# An antibody Fv against the RIMS2 C2 domain

The target was a C2 domain of human regulating synaptic membrane exocytosis protein 2 (RIMS2). Its site combined strands bearing hydrophobic and charged side chains with loops rich in both positive and negative charge.

Target sequence: LSGQLSIKLWFDKVGHQLIVTILGAKDLPSREDGRPRNPYVKIYFLPDRSDKNKRRTKTVKKTLEPKWNQTFIYSPVHRREFRERMLEITLWDQARVREEESEFLGEILIELETALLDDEPHWY

Starting Fv: VH: EVQLVQSGAEVKKPGESLKISCKGSGYTSKSAVVAWVRQMPGKGLEWMGMIFPGYSLTRYSPSFQGQVTISADKSITTAYLQWSSLKASDTAMYYCARERLHHPNTLAYWGQGTLVTVSS VL: DIVMTQTPLSSPVTLGQPASISCRSSQSLLDSEGYNLLSWLQQRPGQPPRLLIYKASRRASGVPDRFSGSGAGTDFTLKISRVEAEDVGVYYCMQGVDYPYTFGGGTKVEIK

Co-folded model of the target and the binder:
């Protein structure tokens, strides 16, 4: 990932929930042809890559500094799982037409065992 | 270009252990999935399970859970499929396959296969 | 498990003529983004499988445009517009929606 992504993470031990907030991104590279990007973020809670486990932000059009401020919840999640689970967070530029593929801009892999679960924004 | 090269054919007796390998080149991500697929003689394809080599995170088909072990080396270039005690019914061709980057379950790259023959 | 049913089991075809292979799933393969997570694989005699089509209709790199995929939900079709000798082999559909991932039983394409 050549830019940076601002994320908040929190674990609600009582409610058995992992709470992921995707705030925004900065320093994204422009397209080769100079057109603006249409960024969005996808999240998988590994090792499960099924569609049921997928979360996705809305697409923000024509920006290199998107702001999403979207929160996603995984439930149930237990502390005993942490060493076996990871968040895969990927950044994409949405294609203008459906027949074209969106461009992959980068990924962030967060191990739950060592994650910053303080509900504070962190750049990755 | 992504290439997957598997270890050579094996002839084994029931009860013996075996570990076959799948070495990849051109890997670009620690989250790249390697899947193992069985093809019994004259039969179709069966998804056995997968591994995220960079993190040793595995997922097995229920039919193969407890029957085989999927693993990877620390360099993340090689994945393994392993049996502790082979049965004659394990005779099959075994393929490794890799997903297209960030396209789950789109098995774009395939190894050449490893034939495993288990007979008395 | 999602059951994938292919028809026909065997498709003998005259060179230069079209072939059509059907795949039906026991559950919808539509994902939350509106894509159908179905792949088509080709296995030529003595060779490993090769990806032809993903997301129901998208050709993989290097796949000739005589191969096309269509369908949605539970019903999918692979078409070969003009069969060539090199197209002989077994074709499999594969769903990518839910674990365990499953394949159809295969359709053998051969020249008559």
């Amino acid at each position: 990932l050549s830019g940076q992504l601002s994320i908040k993470l929190w674990f609600d031990k009582v409610g058995h929930q992992l709470i992921v907030t995707i705030l925004g991104a900065k320093d994204l590279p422009s397209r080769e042809d100079g057109r603006p990007r249409n960024p969005y973020v996808k999240i998988y809670f590994l090792p499960d890559r099924s569609d049921k486990n997928k979360r996705r932000t809305k697409t923000v059009k024509k920006t290199l500094e998107p702001k999403w401020n979207q929160t996603f919840i995984y439930s149930p999640v237990h502390r005993r799982e942490f060493r076996e689970r990871m968040l895969e967070i990927t950044l994409w530029d949405q294609a203008r037409v459906r027949e074209e593929e969106s461009e992959f801009l980068g990924e962030i892999l967060i191990e739950l065992e060592t994650a910053l679960l303080d509900d504070e924004p962190h750049w990755y | 270009e992504v290439q997957l090269v598997q270890s050579g054919a094996e002839v084994k007796k029931p009860g013996e252990s075996l570990k076959i390998s799948c070495k990849g080149s051109g890997y670009t991500s620690k989250s790249a999935v390697v899947a193992w697929v069985r093809q019994m003689p004259g039969k179709g394809l069966e998804w056995m399970g997968m591994i995220f080599p960079g993190y040793s995170l595995t997922r097995y088909s229920p039919s193969f859970q407890g029957q085989v072990t999927i693993s990877a080396d620390k360099s993340i270039t090689t994945a393994y499929l392993q049996w502790s005690s082979l049965k004659a019914s394990d005779t099959a061709m075994y393929y490794c396959a890799r997903e297209r980057l960030h396209h789950p379950n789109t098995l774009a790259y395939w190894g050449q296969g490893t034939l495993v023959t288990v007979s008395s | 498990d999602i059951v994938m049913t292919q028809t026909p089991l065997s498709s003998p075809v005259t060179l230069g003529q079209p072939a059509s292979i059907s795949c039906r799933s026991s559950q919808s393969l539509l994902d939350s983004e509106g894509y159908n997570l179905l792949s088509w694989l080709q296995q030529r005699p003595g060779q490993p499988p090769r990806l032809l089509i993903y997301k129901a209709s998208r050709r993989a790199s290097g796949v000739p445009d005589r191969f096309s995929g269509s369908g949605a939900g539970t019903d999918f079709t692979l078409k070969i517009s003009r069969v060539e000798a090199e197209d002989v082999g077994v074709y499999y559909c594969m769903q990518g929606v839910d674990y365990p991932y499953t394949f159809g039983g295969g359709t053998k394409v051969e020249i008559k």

All structures and changes in binding were computed, not measured at the bench. Numbering runs sequentially along each chain rather than following an antibody scheme. Binder residues are marked VH or VL, and unmarked residues belong to the target.

At the start, VH covered Leu46, Met86, Trp92, Phe104 and Leu109, and VH Glu99 formed a salt bridge with Arg49. VL met the loops around Asp51, Lys54 and Arg98.

## Variant 1: VH F52Y, VH P53L and VL V97I

Together, VH F52Y, VH P53L and VL V97I gave a predicted gain over the start and were carried forward. In CDR-H2, VH Tyr52 kept the phenylalanine's packing against Leu46 and Arg49, left Pro47 and added a hydrogen bond to Glu88, as its hydroxyl allowed. VH position 53 made no lasting contact before or after. In CDR-L3, VL Ile97 rested against Asp51, which valine had only grazed. This comparison could not apportion the credit.

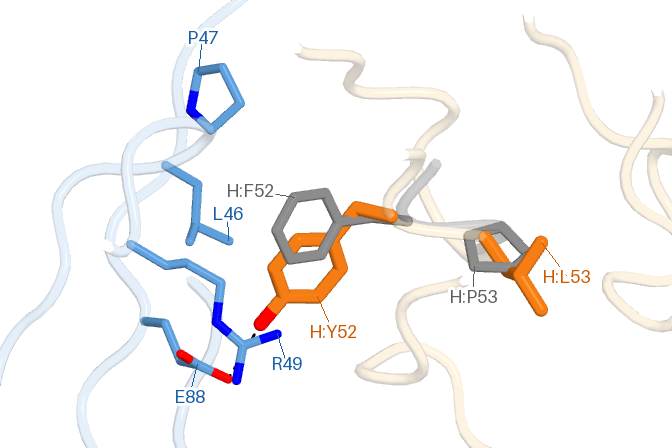
VH F52Y and P53L are shown with old side chains in gray, new ones in orange, and target Leu46, Pro47, Arg49 and Glu88 in blue. Here and below, any dashes link polar atoms that lie close in one sampled model; some don't hold up in repeat predictions, and the text doesn't count them.

## Variant 2: VH V33F, VH H103Q and VL I97V

Combining VH V33F, VH H103Q and VL I97V brought a predicted loss against the best design so far, so none was kept. VH Phe33 added Leu46 to the valine's contact with Arg49, and VH Gln103 hydrogen-bonded to Glu101, which histidine had merely brushed. However, VL Val97 drew back from Asp51, and VH Arg100 lost its salt bridge to Glu101.

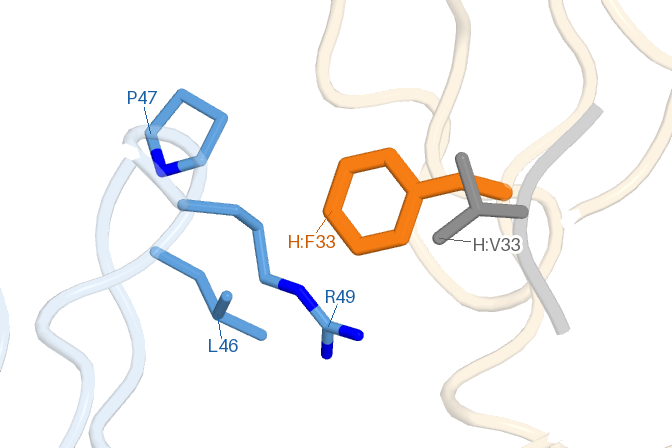
VH V33F is shown beside target Leu46, Pro47 and Arg49.

## Variant 3: VH Y52H, VH H102N and VL D31Q

VH Y52H, VH H102N and VL D31Q produced a large predicted loss and were dropped. VH His52 hydrogen-bonded to the Pro47 backbone in place of Glu88. VH Asn102 stayed on Trp92 but exchanged Phe104 and Glu107 for hydrogen bonds to Glu101 and the Ser102 backbone. Neutral VL Gln31 lacked the aspartate's salt bridge to Lys54, and VH Glu99 lost its bridge to Arg49. The damage may have had several sources.

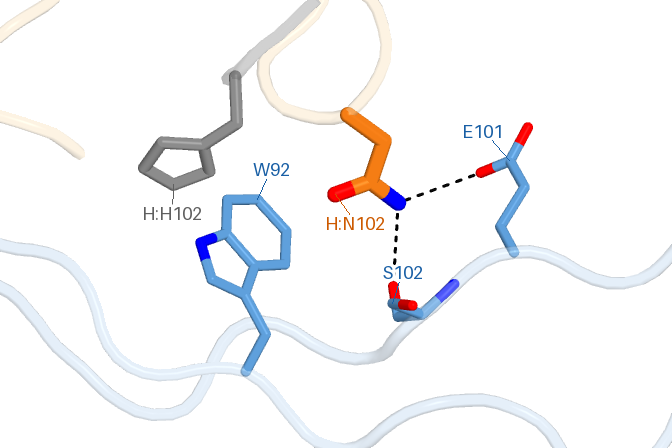
VH H102N is shown with target Trp92, Glu101 and Ser102, with the old binder superimposed on the new pose.

## Variant 4: VL I97V

Alone, the reversion VL I97V gave a predicted loss, so isoleucine stayed. Packing against Asp51 gave way to a hydrogen bond between backbones, and VH Pro104 left Tyr44 and Arg49. The larger side chain probably fitted better, which suggested that this position had contributed to the outcomes of variants 1 and 2.

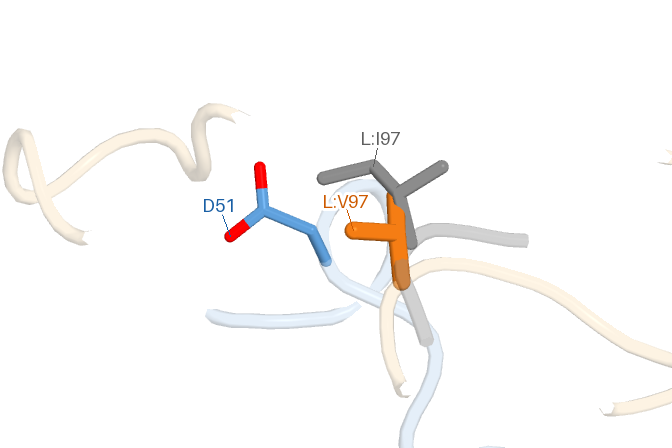
VL I97V is shown next to target Asp51.

## Variant 5: VH S31K, VH R100I and VL D98R

With VH S31K, VH R100I and VL D98R, the predicted loss was large, and the set was discarded. VH Lys31 turned the serine's hydrogen bond to Glu107 into a salt bridge and reached Leu109. Meanwhile, VH Ile100 gave up the bridge to Glu101, and VL Arg98 put a positive charge where aspartate had paired with Lys52. The broken pairs may have outweighed the new one, although no swap was isolated.

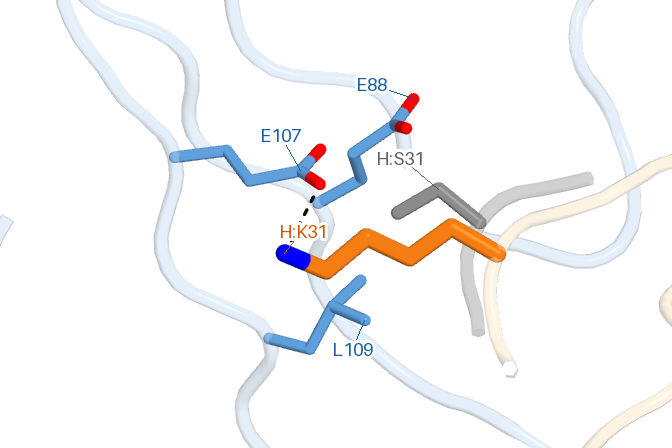
VH S31K is shown with target Glu88, Glu107 and Leu109.

## Variant 6: VH V33F

By itself, VH V33F left predicted binding about unchanged and was not adopted. The CDR-H1 ring again reached Leu46 as well as Arg49, while salt bridges from VH Arg59 to Asp48 and VL Arg58 to Glu101 disappeared. This swap alone was thus unlikely to explain variant 2.

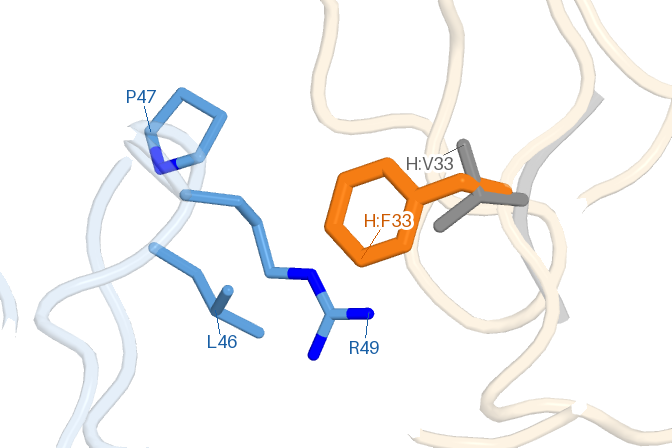
The single swap VH V33F is shown near target Leu46, Pro47 and Arg49.

## Variant 7: VL E33Q

VL E33Q led to a predicted loss and was set aside. The CDR-L1 glutamate had formed salt bridges with Lys42, Lys54 and Arg56. Glutamine, similar in shape but uncharged, still lay against Lys54 and Arg56 and hydrogen-bonded to Lys54. Since the packing survived, negative charge was probably what this basic cluster favored.

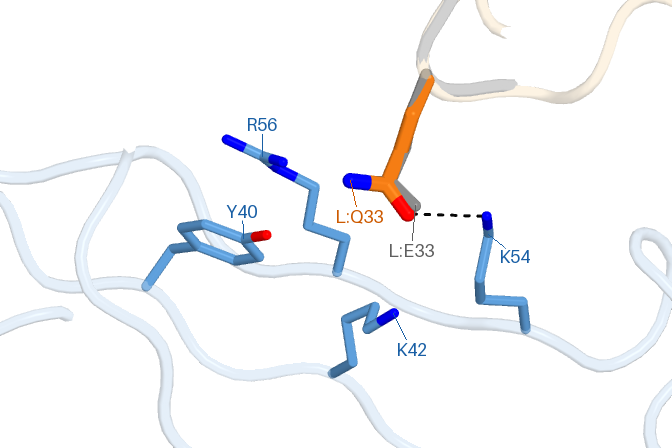
VL E33Q is shown among target Tyr40, Lys42, Lys54 and Arg56.

## Variant 8: VL Y99D

The swap VL Y99D yielded a predicted gain and joined the best design so far. The CDR-L3 tyrosine had lain against Asp48 and Ser50 and hydrogen-bonded to the Arg49 backbone. Aspartate lost these contacts and sat near the like charge of Asp48, so local chemistry did not explain the result. Elsewhere, VH Arg59 settled against Asp48 and VL Ile97 gained a backbone hydrogen bond to Asp51, perhaps because removing the ring made room.

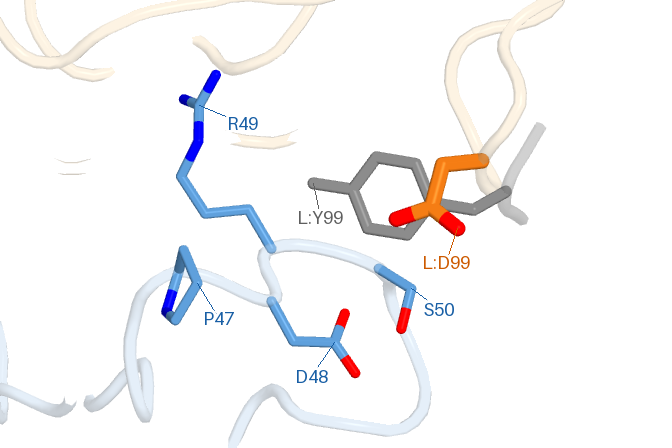
VL Y99D is shown along target Pro47, Asp48, Arg49 and Ser50.

## Variant 9: VH L57Y

For VH L57Y the result was a predicted loss, and leucine remained. Tyrosine touched Leu46 and Met86 just as leucine had, but VH Tyr52 lost hydrogen bonds to Arg49 and Glu88. The bulkier ring may have disturbed its CDR-H2 neighbors.

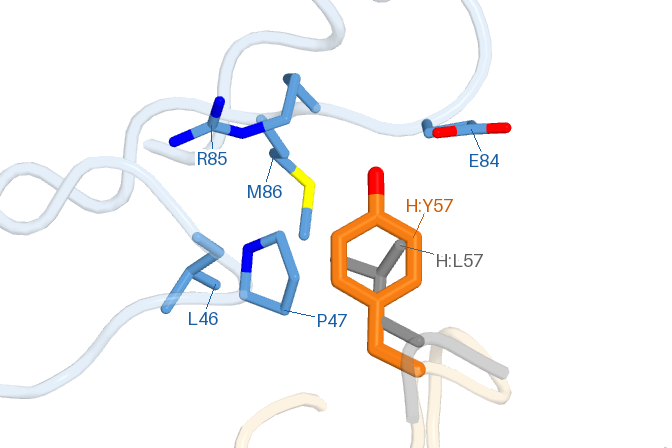
VH L57Y is shown with target Leu46, Pro47, Glu84, Arg85 and Met86.

## Variant 10: VL Y54R

The framework swap VL Y54R made no clear difference to predicted binding and was not kept. A salt bridge to Glu101 replaced the tyrosine's hydrogen bond and packing there, while VH Arg100 lost its own bridge to that glutamate. One arginine seemed simply to stand in for another.

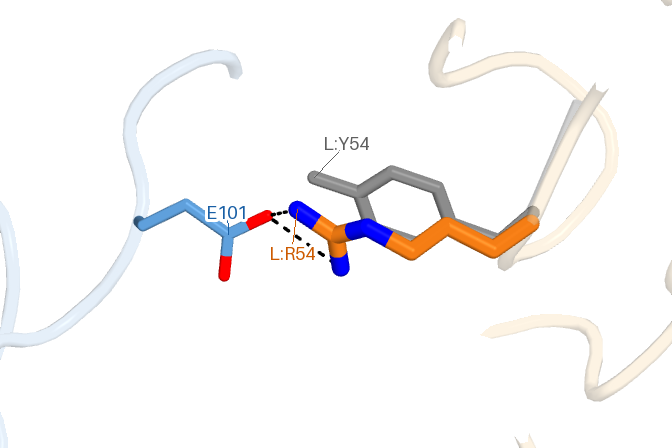
VL Y54R is shown beside target Glu101.

## Variant 11: VH L57I

After VH L57I, predicted binding held level, and leucine again stayed. Isoleucine retained Leu46 and Met86 and added Pro47 and Glu84, with no net benefit. Taken with variant 9, this suggested that the patch accepted either aliphatic shape more readily than a large ring.

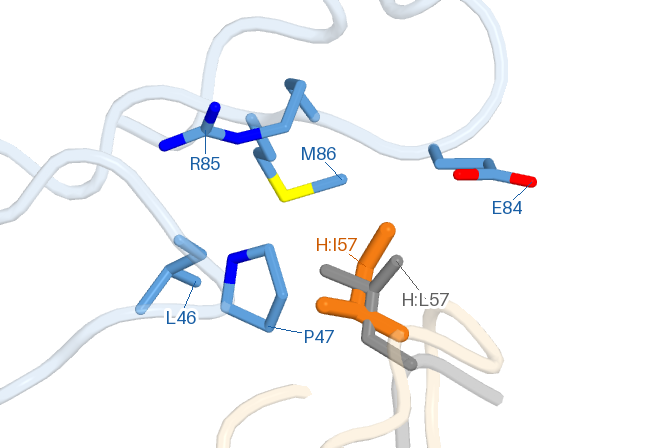
VH L57I is shown near target Leu46, Pro47, Glu84, Arg85 and Met86.

## Variant 12: VL D98N

VL D98N gave neither a predicted gain nor a loss and was left out. In the best design so far, the aspartate now only skimmed Ser50 and Lys52, so its charge probably mattered little. Asparagine packed against Ser50 and hydrogen-bonded to the Asp51 backbone, while VH Tyr52 lost its bond to Glu88.

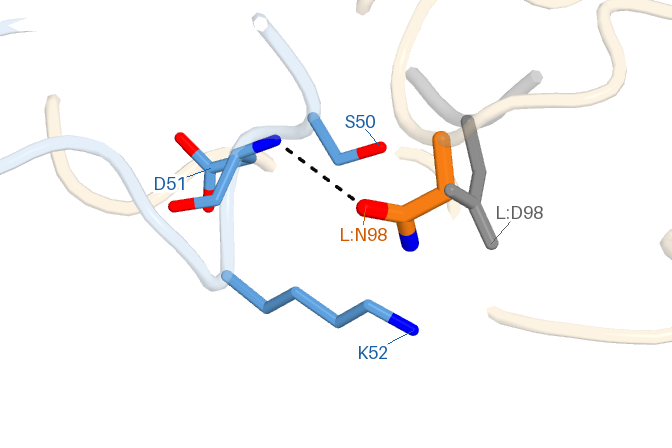
VL D98N is shown with target Ser50, Asp51 and Lys52.

## Variant 13: VH H103K

In CDR-H3, VH H103K caused a predicted loss and was dropped. Histidine had made only glancing contact with Trp92 and Glu101, whereas lysine packed against the first and formed a salt bridge with the second. VL Arg58 lost its bridge to Glu101, and VH Pro104 left Tyr44. Variant 6 had tolerated both of those losses, so the contacts offered no firm explanation.

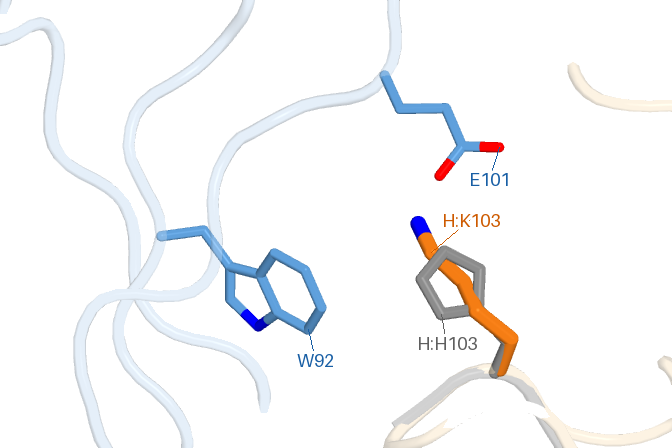
VH H103K is shown next to target Trp92 and Glu101.

## Variant 14: VH Y52D

VH Y52D came out as a predicted loss, so tyrosine was retained. It had packed against Leu46 and Arg49 and hydrogen-bonded to Arg49 and Glu88. Aspartate offered only a salt bridge to Arg49, and the one from VH Glu99 vanished. The swap apparently sacrificed packing just to change the arginine's partner.

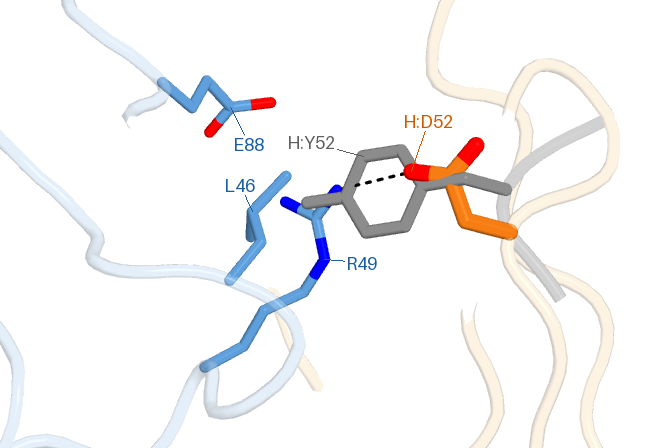
VH Y52D is shown with target Leu46, Arg49 and Glu88.

## Variant 15: VL Y101V

VL Y101V gave a slight predicted gain and was kept. The tyrosine had scarcely reached Arg49 and Ser50, and valine made no stable contact. VH Met50 came to rest against Arg49 as VH Tyr52 lost its hydrogen bond there, so the effect was probably indirect.

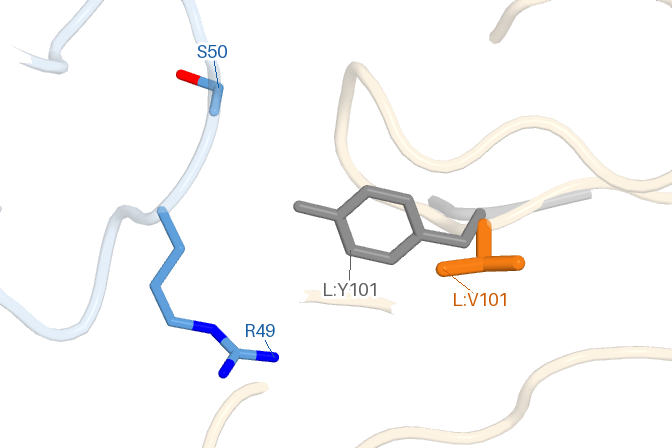
VL Y101V is shown near target Arg49 and Ser50.

## The final design

Variant 15 was the best overall, with a large predicted gain over the start and a confidently modelled interface. It carried VH F52Y and P53L together with VL V97I, Y99D and Y101V.

Final Fv: VH: EVQLVQSGAEVKKPGESLKISCKGSGYTSKSAVVAWVRQMPGKGLEWMGMIYLGYSLTRYSPSFQGQVTISADKSITTAYLQWSSLKASDTAMYYCARERLHHPNTLAYWGQGTLVTVSS VL: DIVMTQTPLSSPVTLGQPASISCRSSQSLLDSEGYNLLSWLQQRPGQPPRLLIYKASRRASGVPDRFSGSGAGTDFTLKISRVEAEDVGVYYCMQGIDDPVTFGGGTKVEIK

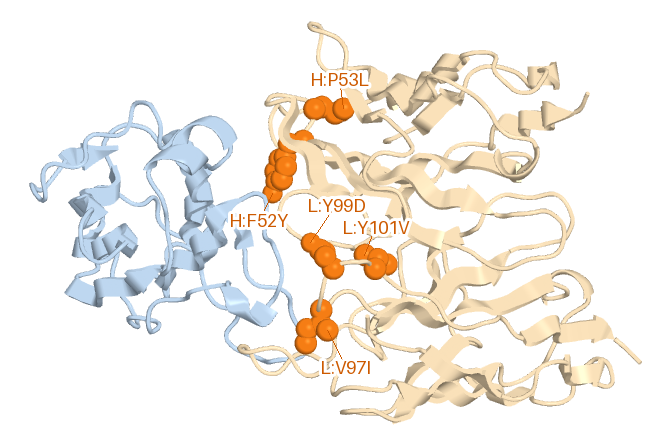
The whole final complex is shown with the target in pale blue, the binder in pale orange, and side chains that differ from the start as orange spheres.

## What the predictions favored

On VH, the predictions favored an aromatic side chain at position 52, against Leu46 and Arg49, and a medium aliphatic one at position 57, beside Leu46. VH Glu99 paired with Arg49, VH Arg100 paired with Glu101, and VH His102 covered Trp92 and Phe104, although none of these three was tested alone.

On VL, they favored an acid at position 33, facing Lys42, Lys54 and Arg56, and isoleucine over valine at position 97, against Asp51. Smaller residues did better than tyrosine further along CDR-L3: aspartate at VL 99 and, slightly, valine at VL 101.

The swaps to avoid were those that neutralized VL Glu33, shortened VL Ile97, or placed aspartate at VH 52, tyrosine at VH 57 or lysine at VH 103. New salt bridges to Arg49 or Glu101, which already had partners, displaced existing ones and brought no predicted gain.